# Side-chain swaps in a minibinder against a bacterial response regulator

The target is a bacterial response regulator transcription factor.

Target sequence: MPIKLVVADPHPIFLMGMETLLTAEPFIEVLAYCRTAAETLRSVRDDQPDLLILDLGFRDFNGMDVIRDLRRDKLPVKVIILTAALDDEQTIDAMRLGIQGVVLKSMAAELLPQCIRKVYAGGQWLEKQSLGHALEKMLRREAGARRMATILTDRETEIMCLVAQGLSNREIGERLSVGEGTVKVHVHNIYAKVGVNNRVDLTLYAQKKGLA

Starting binder sequence: MSKEEQVMETLLRYKRGEISAREAVKQLIKVGEELLAMLDEPPMADKEFQEVKKRFEEDPNLSREELVRMAIQMAAIISALLSAIEEQERRRGQ

In silico complex, binder last:
Amino acid sequence: MPIKLVVADPHPIFLMGMETLLTAEPFIEVLAYCRTAAETLRSVRDDQPDLLILDLGFRDFNGMDVIRDLRRDKLPVKVIILTAALDDEQTIDAMRLGIQGVVLKSMAAELLPQCIRKVYAGGQWLEKQSLGHALEKMLRREAGARRMATILTDRETEIMCLVAQGLSNREIGERLSVGEGTVKVHVHNIYAKVGVNNRVDLTLYAQKKGLA
Amino acid sequence: MSKEEQVMETLLRYKRGEISAREAVKQLIKVGEELLAMLDEPPMADKEFQEVKKRFEEDPNLSREELVRMAIQMAAIISALLSAIEEQERRRGQ
Repeated sequence: MPIKLVVADPHPIFLMGMETLLTAEPFIEVLAYCRTAAETLRSVRDDQPDLLILDLGFRDFNGMDVIRDLRRDKLPVKVIILTAALDDEQTIDAMRLGIQGVVLKSMAAELLPQCIRKVYAGGQWLEKQSLGHALEKMLRREAGARRMATILTDRETEIMCLVAQGLSNREIGERLSVGEGTVKVHVHNIYAKVGVNNRVDLTLYAQKKGLA
Repeated sequence: MSKEEQVMETLLRYKRGEISAREAVKQLIKVGEELLAMLDEPPMADKEFQEVKKRFEEDPNLSREELVRMAIQMAAIISALLSAIEEQERRRGQ
């Protein structure tokens, strides 16, 4: 029984390379090569692959939304992410959504067939170099967020972290899709709840609690 | 002709038998060099690019199978370089 795949990447040259690579593997059948999120979602729903090979490396094709939709619909497809560069935040978000493997795109020719077999068999492909920093950062943030859950709401904790990263209220509002005035109210409430009087002290507080 | 179009044309010419695997890898390396020159800072893919380029240049006796494998590697590397350039251009247009 061949392992049934869908491969999604915005660059035709990558898909051509993967076709050549994967056609040489007798245990692999690629059901579709997709260049857009819409094509990818349609193919996963209609073709019912065992694995999805999905690129996260550019802004116009947001692979995170593909993964969120698949998990919302409870589709059992296993996901291997291909990425051009390690982005800790994207990696953390993908791990929370239950991905099964991460492979650097530049190493796909060498590693992807092995990764596919391991993930299909029920394993995970977590490259230590690719995921070590992201995993450590994720664990520190989860521990910090758990400690703060008794004091701040989830939204307030998120805002405090963004303040500690140096974002203005306007930038936070844009990122969270809320008005700047709404952010200002939240920041005021956070000051009161944590017992600080200014943005610098809030940043120091967040750093002390492991959230920055 | 864009860098993406040049790469696609190179691969199509190879598939049509118009150029050898060695000539295809050579042309892909040239495109990779041009893409790297467009970046302000070396991307993560630079290490893999330099390793493939070094192996290609140092061994005139690479088999067709080895050259095809290098072409696949270069396709993946070029895709990663294009992603890096796209991100850099978004930052500049920001």

All structures and binding effects described here come from computation, not measurement.

## Round 1: lysine 15 to leucine

Q: The binder's Lys15, in helix 1, rests against target Met16. What does leucine do there?

A: It is predicted to diminish binding sharply, so the starting design remains the incumbent. No reliable pose emerges. This site, near target Glu19, may prefer a positive charge.

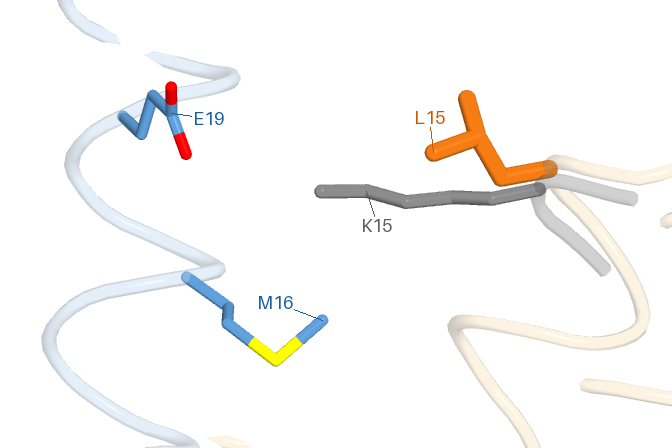
Lysine 15 to leucine, overlaid on the earlier pose, with the old side chain gray, the new one orange, and target Met16 and Glu19 blue. Each close-up shows one of several predicted models, with close polar atoms joined by dashes; a bond that most other predictions lack is treated as absent in the text.

## Round 2: glutamate 48 to lysine

Q: Binder Glu48, in helix 3, touches target Ser106. What follows from reversing its charge?

A: The swap is expected to enhance affinity and is carried forward in a new incumbent. Lys48 lies against target Met107 and forms a salt bridge with Glu110, which also gains a hydrogen bond from binder Gln73. Pairing opposite charges probably explains the gain.

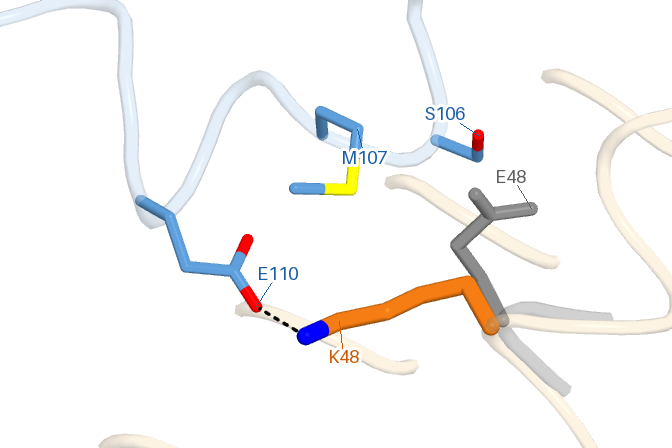
Glutamate 48 to lysine, with target Ser106, Met107 and Glu110.

## Round 3: methionine 8 to isoleucine

Q: Binder Met8, in helix 1, covers target Pro12, Ile13 and Met16. How does a branched side chain compare?

A: Predicted affinity is about the same, and the incumbent stays. Ile8 reaches the same residues, suggesting that either side chain suits this nonpolar patch.

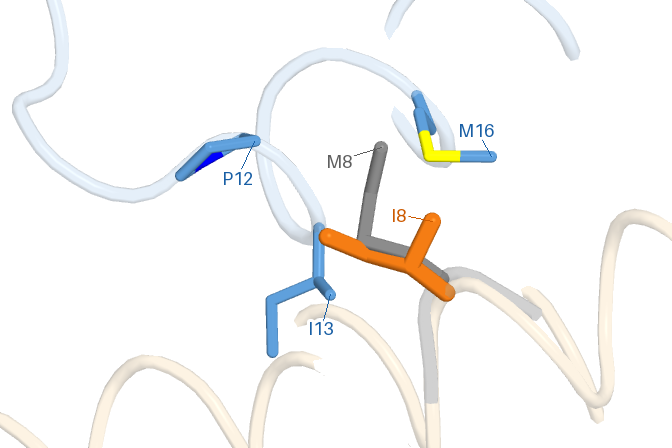
Methionine 8 to isoleucine, with target Pro12, Ile13 and Met16.

## Round 4: glutamine 73 to glutamate, alanine 76 to phenylalanine

Q: In binder helix 4, Gln73 touches target Ala109 and hydrogen-bonds to Glu110, while Ala76 meets target Phe14. What do these swaps do together?

A: Binding is predicted to change little, and neither is kept. Glu73 loses the hydrogen bond, while Phe76 spreads across target Phe14, Gly17, Met18, Leu21, Ala108 and Ala109. Binder Arg69 gains a hydrogen bond to the backbone of target Ala109. Gains and losses may cancel.

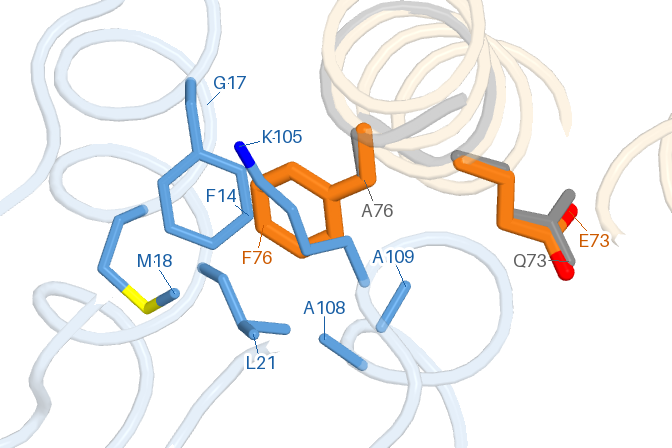
Alanine 76 to phenylalanine and glutamine 73 to glutamate, with target residues including Phe14, Met18, Leu21 and Ala109.

## Round 5: serine 79 to tyrosine

Q: Binder Ser79, in helix 4, hydrogen-bonds to target His11 and Lys105 and touches Phe14. How does tyrosine fare?

A: It is predicted to destabilize the complex greatly and is dropped. The binder cannot be placed with confidence. Tyrosine retains a hydroxyl, but its ring probably crowds the site and carries that group beyond serine's partners.

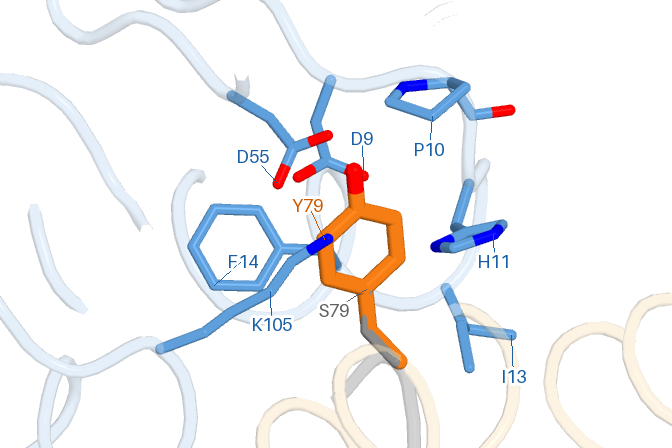
Serine 79 to tyrosine, overlaid on the earlier pose, with target residues including His11, Phe14 and Lys105.

## Round 6: isoleucine 78 to valine, alanine 80 to glutamine

Q: In binder helix 4, Ile78 has no lasting target contact, and Ala80 sits against target Lys105 and Ser106. What if one shrinks and the other grows?

A: The pair is expected to reduce affinity steeply, so the incumbent stands. No dependable pose is found. Glutamine may crowd the interface, or valine may loosen the binder's own packing.

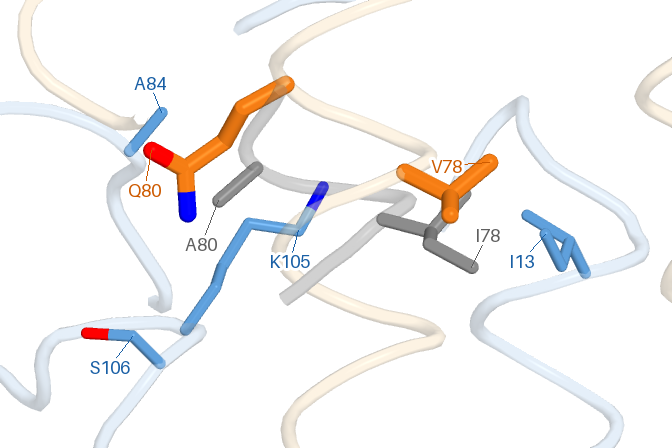
Alanine 80 to glutamine and isoleucine 78 to valine, with target Ile13, Ala84, Lys105 and Ser106.

## Round 7: methionine 8 to leucine, lysine 15 to serine

Q: Binder Met8 lies over target Pro12, Ile13 and Met16, while Lys15 now just grazes target Met16, Glu19 and Thr20. What comes of replacing both?

A: The swaps are predicted to diminish binding severely and are discarded. There is no trustworthy pose to inspect. Round 1 points toward the lost lysine, although Leu8 may contribute.

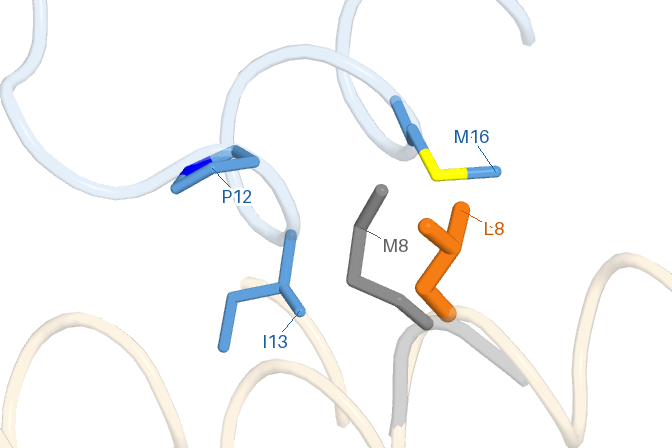
Methionine 8 to leucine, overlaid on the earlier pose, with target Pro12, Ile13 and Met16.

## Round 8: glutamine 73 to lysine, alanine 80 to lysine

Q: Binder Gln73 hydrogen-bonds to target Glu110, and Ala80 adjoins target Lys105 and Ser106. What do two added positive charges do?

A: They are predicted to destabilize the complex greatly, and the incumbent remains. The binder's placement becomes uncertain. Lys73 could in principle pair with target Glu110, but Lys80 may be too long or be repelled by target Lys105.

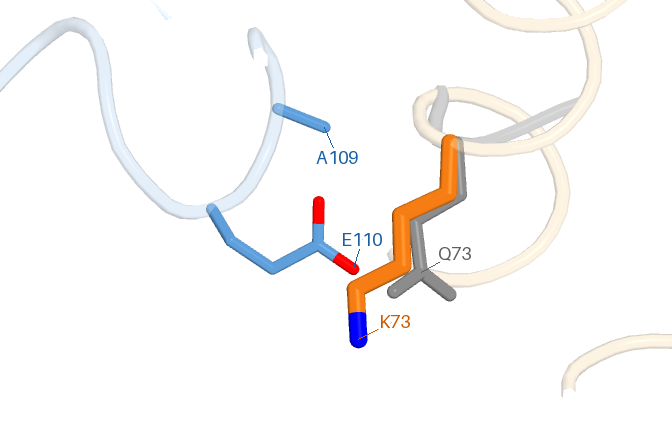
Glutamine 73 to lysine, overlaid on the earlier pose, with target Ala109 and Glu110.

## Round 9: glutamate 4 to arginine, isoleucine 72 to valine

Q: Binder Glu4, in helix 1, touches target Pro12, and Ile72, in helix 4, leans on target Thr20 and Leu21. How does this pair perform?

A: It is expected to reduce affinity sharply and is set aside. Arg4 only brushes target His11, while Val72 meets target Gly17 and Thr20 but misses Leu21. Lost packing at either site could be responsible.

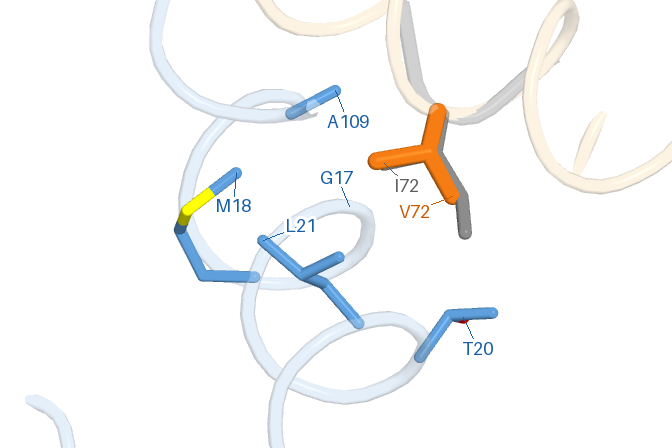
Isoleucine 72 to valine, with target residues including Gly17, Thr20 and Leu21.

## Round 10: valine 7 to arginine, alanine 80 to tryptophan

Q: Binder Val7, in helix 1, contacts target Ile13, and Ala80 contacts target Lys105 and Ser106. What happens when both grow?

A: The combination is predicted to diminish binding and is not kept. Arg7 hardly reaches target Ile13, and Trp80 meets target Ala84 instead. Binder Glu4 gains a salt bridge to target Arg35, but binder Met8 loses target Ile13 and Met16. The added bulk may pry the nonpolar surfaces apart.

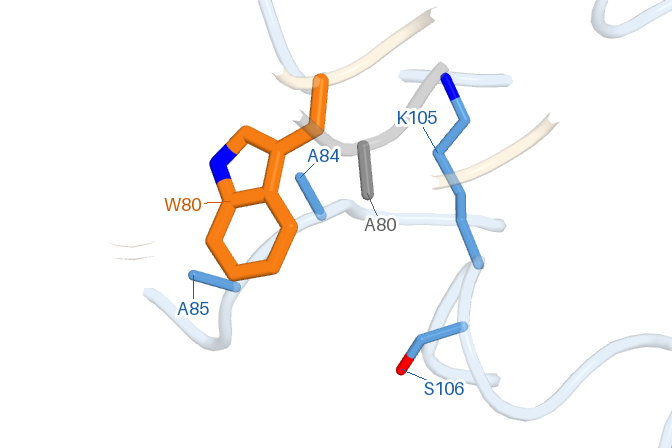
Alanine 80 to tryptophan, with target Ala84, Ala85, Lys105 and Ser106.

## Round 11: glutamate 65 to lysine, glutamine 73 to glutamate

Q: In binder helix 4, Glu65 makes no consistent target contact, while Gln73 engages target Ala109 and Glu110. What does rearranging the charges do?

A: Expected affinity is essentially unchanged, and the incumbent holds. Lys65 finds no regular partner, and Glu73 retains only target Ala109. As in round 4, the hydrogen bond to target Glu110 seems dispensable.

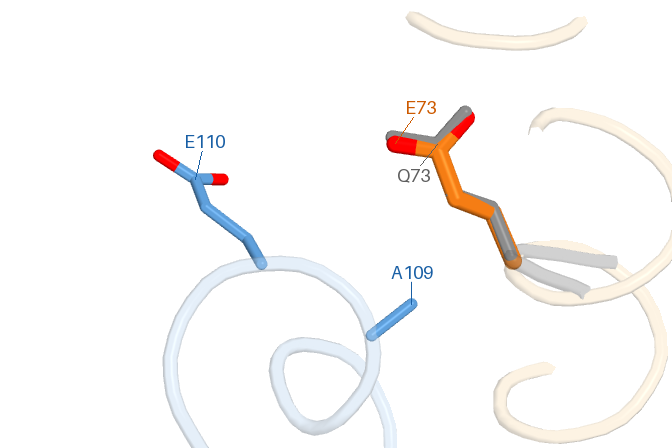
Glutamine 73 to glutamate, with target Ala109 and Glu110.

## Round 12: methionine 8 to phenylalanine, glutamate 86 to asparagine

Q: Binder Met8 spans target Pro12, Ile13 and Met16, and Glu86, in helix 4, hydrogen-bonds to target His11. What is the effect of swapping both?

A: The change is predicted to destabilize the complex greatly and is dropped. Phe8 loses target Ile13, and the shorter, uncharged Asn86 merely skims target His11 and Arg59. The missing hydrogen bond is a plausible cause, but the rigid ring may also fit poorly.

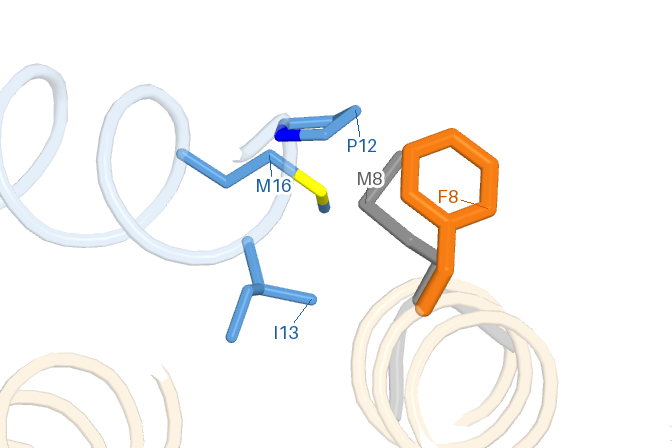
Methionine 8 to phenylalanine, with target Pro12, Ile13 and Met16.

## Round 13: isoleucine 72 to tyrosine, serine 79 to glutamate

Q: Binder Ile72 rests on target Thr20 and Leu21, and Ser79 hydrogen-bonds to target His11 and Lys105. How do a ring and an acid compare?

A: They are expected to reduce affinity severely, leaving the incumbent in place. No convincing pose results. Together with round 5, this suggests little room at position 79, although Tyr72 may share the blame.

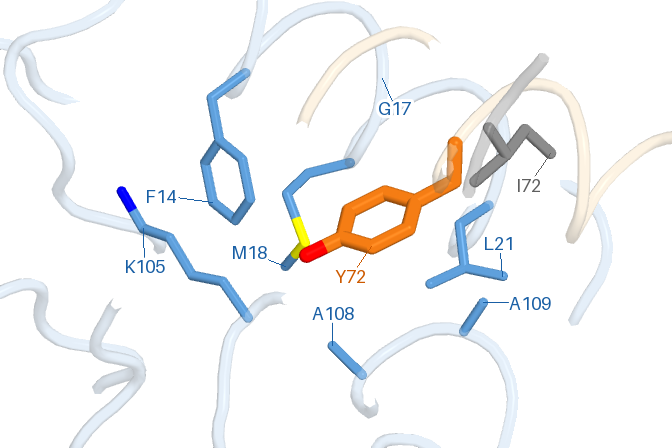
Isoleucine 72 to tyrosine, with target residues including Phe14, Gly17, Leu21 and Ala109.

## Round 14: methionine 8 to isoleucine, arginine 69 to methionine

Q: Binder Met8 touches target Pro12, Ile13 and Met16, while Arg69, in helix 4, has no stable target partner. What do these swaps bring?

A: They are predicted to boost binding, and both join Lys48 in the new incumbent. Ile8 keeps target Pro12 and Met16, and Met69 lightly brushes target Leu21 and Ala109. Ile8 alone makes little difference in round 3, so Met69 probably drives the gain, perhaps by suiting its nonpolar neighbours. Such faint contacts do not fully explain the result.

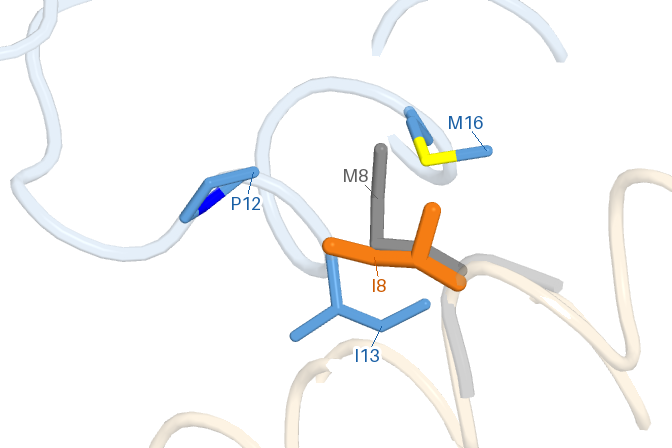
Methionine 8 to isoleucine, beside target Pro12, Ile13 and Met16.

## Round 15: alanine 76 to aspartate

Q: Binder Ala76 sits against target Phe14. What does a negative charge do here?

A: It is predicted to diminish binding drastically, so alanine stays. The variant has no well-defined pose. Since the larger phenylalanine is tolerated in round 4, the likely cost is burying a charge among nonpolar residues.

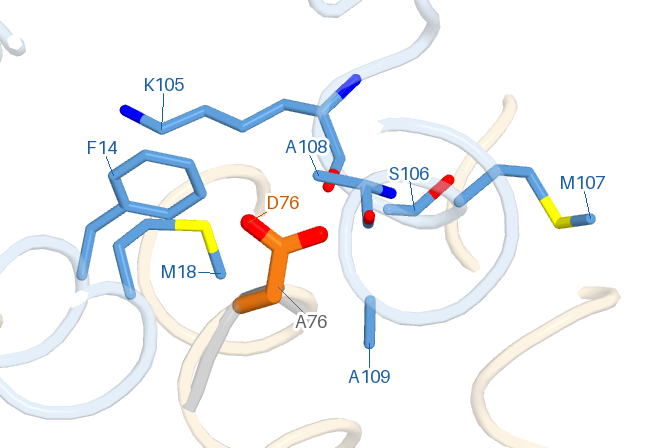
Alanine 76 to aspartate, overlaid on the earlier pose, with target residues including Phe14, Met18 and Lys105.

## Round 16: isoleucine 77 to leucine, alanine 80 to methionine

Q: In binder helix 4, Ile77 contacts target Ser106, and Ala80 now only grazes target Lys105 and Ser106. How do these nonpolar replacements fare?

A: They are expected to reduce affinity, and neither is adopted. Leu77 keeps target Ser106, and Met80 presses on target Ala84, Lys105 and Ser106. However, binder Ser79 loses its packing against target Lys105, and binder Gln73 loses target Ala109, suggesting that the helix shifts.

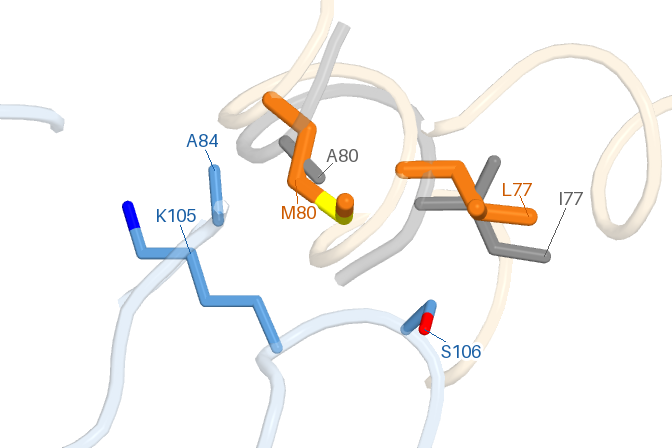
Alanine 80 to methionine and isoleucine 77 to leucine, with target Ala84, Lys105 and Ser106.

## What this target wants from a binder

The best design is the incumbent from round 14, which carries methionine 8 to isoleucine, glutamate 48 to lysine and arginine 69 to methionine. Together they are predicted to boost binding greatly over the start, with a confidently modelled interface.

Its sequence: MSKEEQVIETLLRYKRGEISAREAVKQLIKVGEELLAMLDEPPMADKKFQEVKKRFEEDPNLSREELVMMAIQMAAIISALLSAIEEQERRRGQ

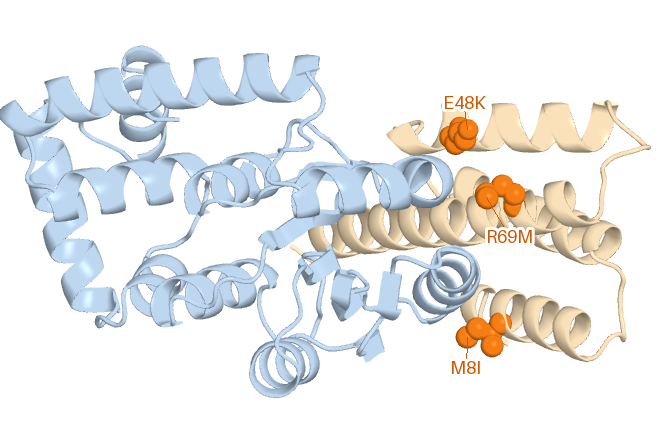
The whole final complex, with the target pale blue, the binder pale orange and the side chains that differ from the start as orange spheres.

On binder helix 1, the predictions favor nonpolar Val7, Ile8, Leu11 and Leu12 over the target patch of Pro12, Ile13 and Met16, with lysine kept at 15. On helix 3, they favor a positive charge at 48 facing target Glu110, while Met44 covers target Ala85 and Leu104.

On helix 4, the favored design sets Met69 and Ile72 near target Leu21, and a nonpolar residue at 76 against target Phe14. Small, polar Ser79 hydrogen-bonds to target His11 and Lys105, and acidic Glu86 engages target His11 and Arg59.

The predictions argue against aspartate at binder position 76 and bulk at 79. They also lean toward alanine at 80, since every larger residue tried there fares worse, though always alongside a second swap.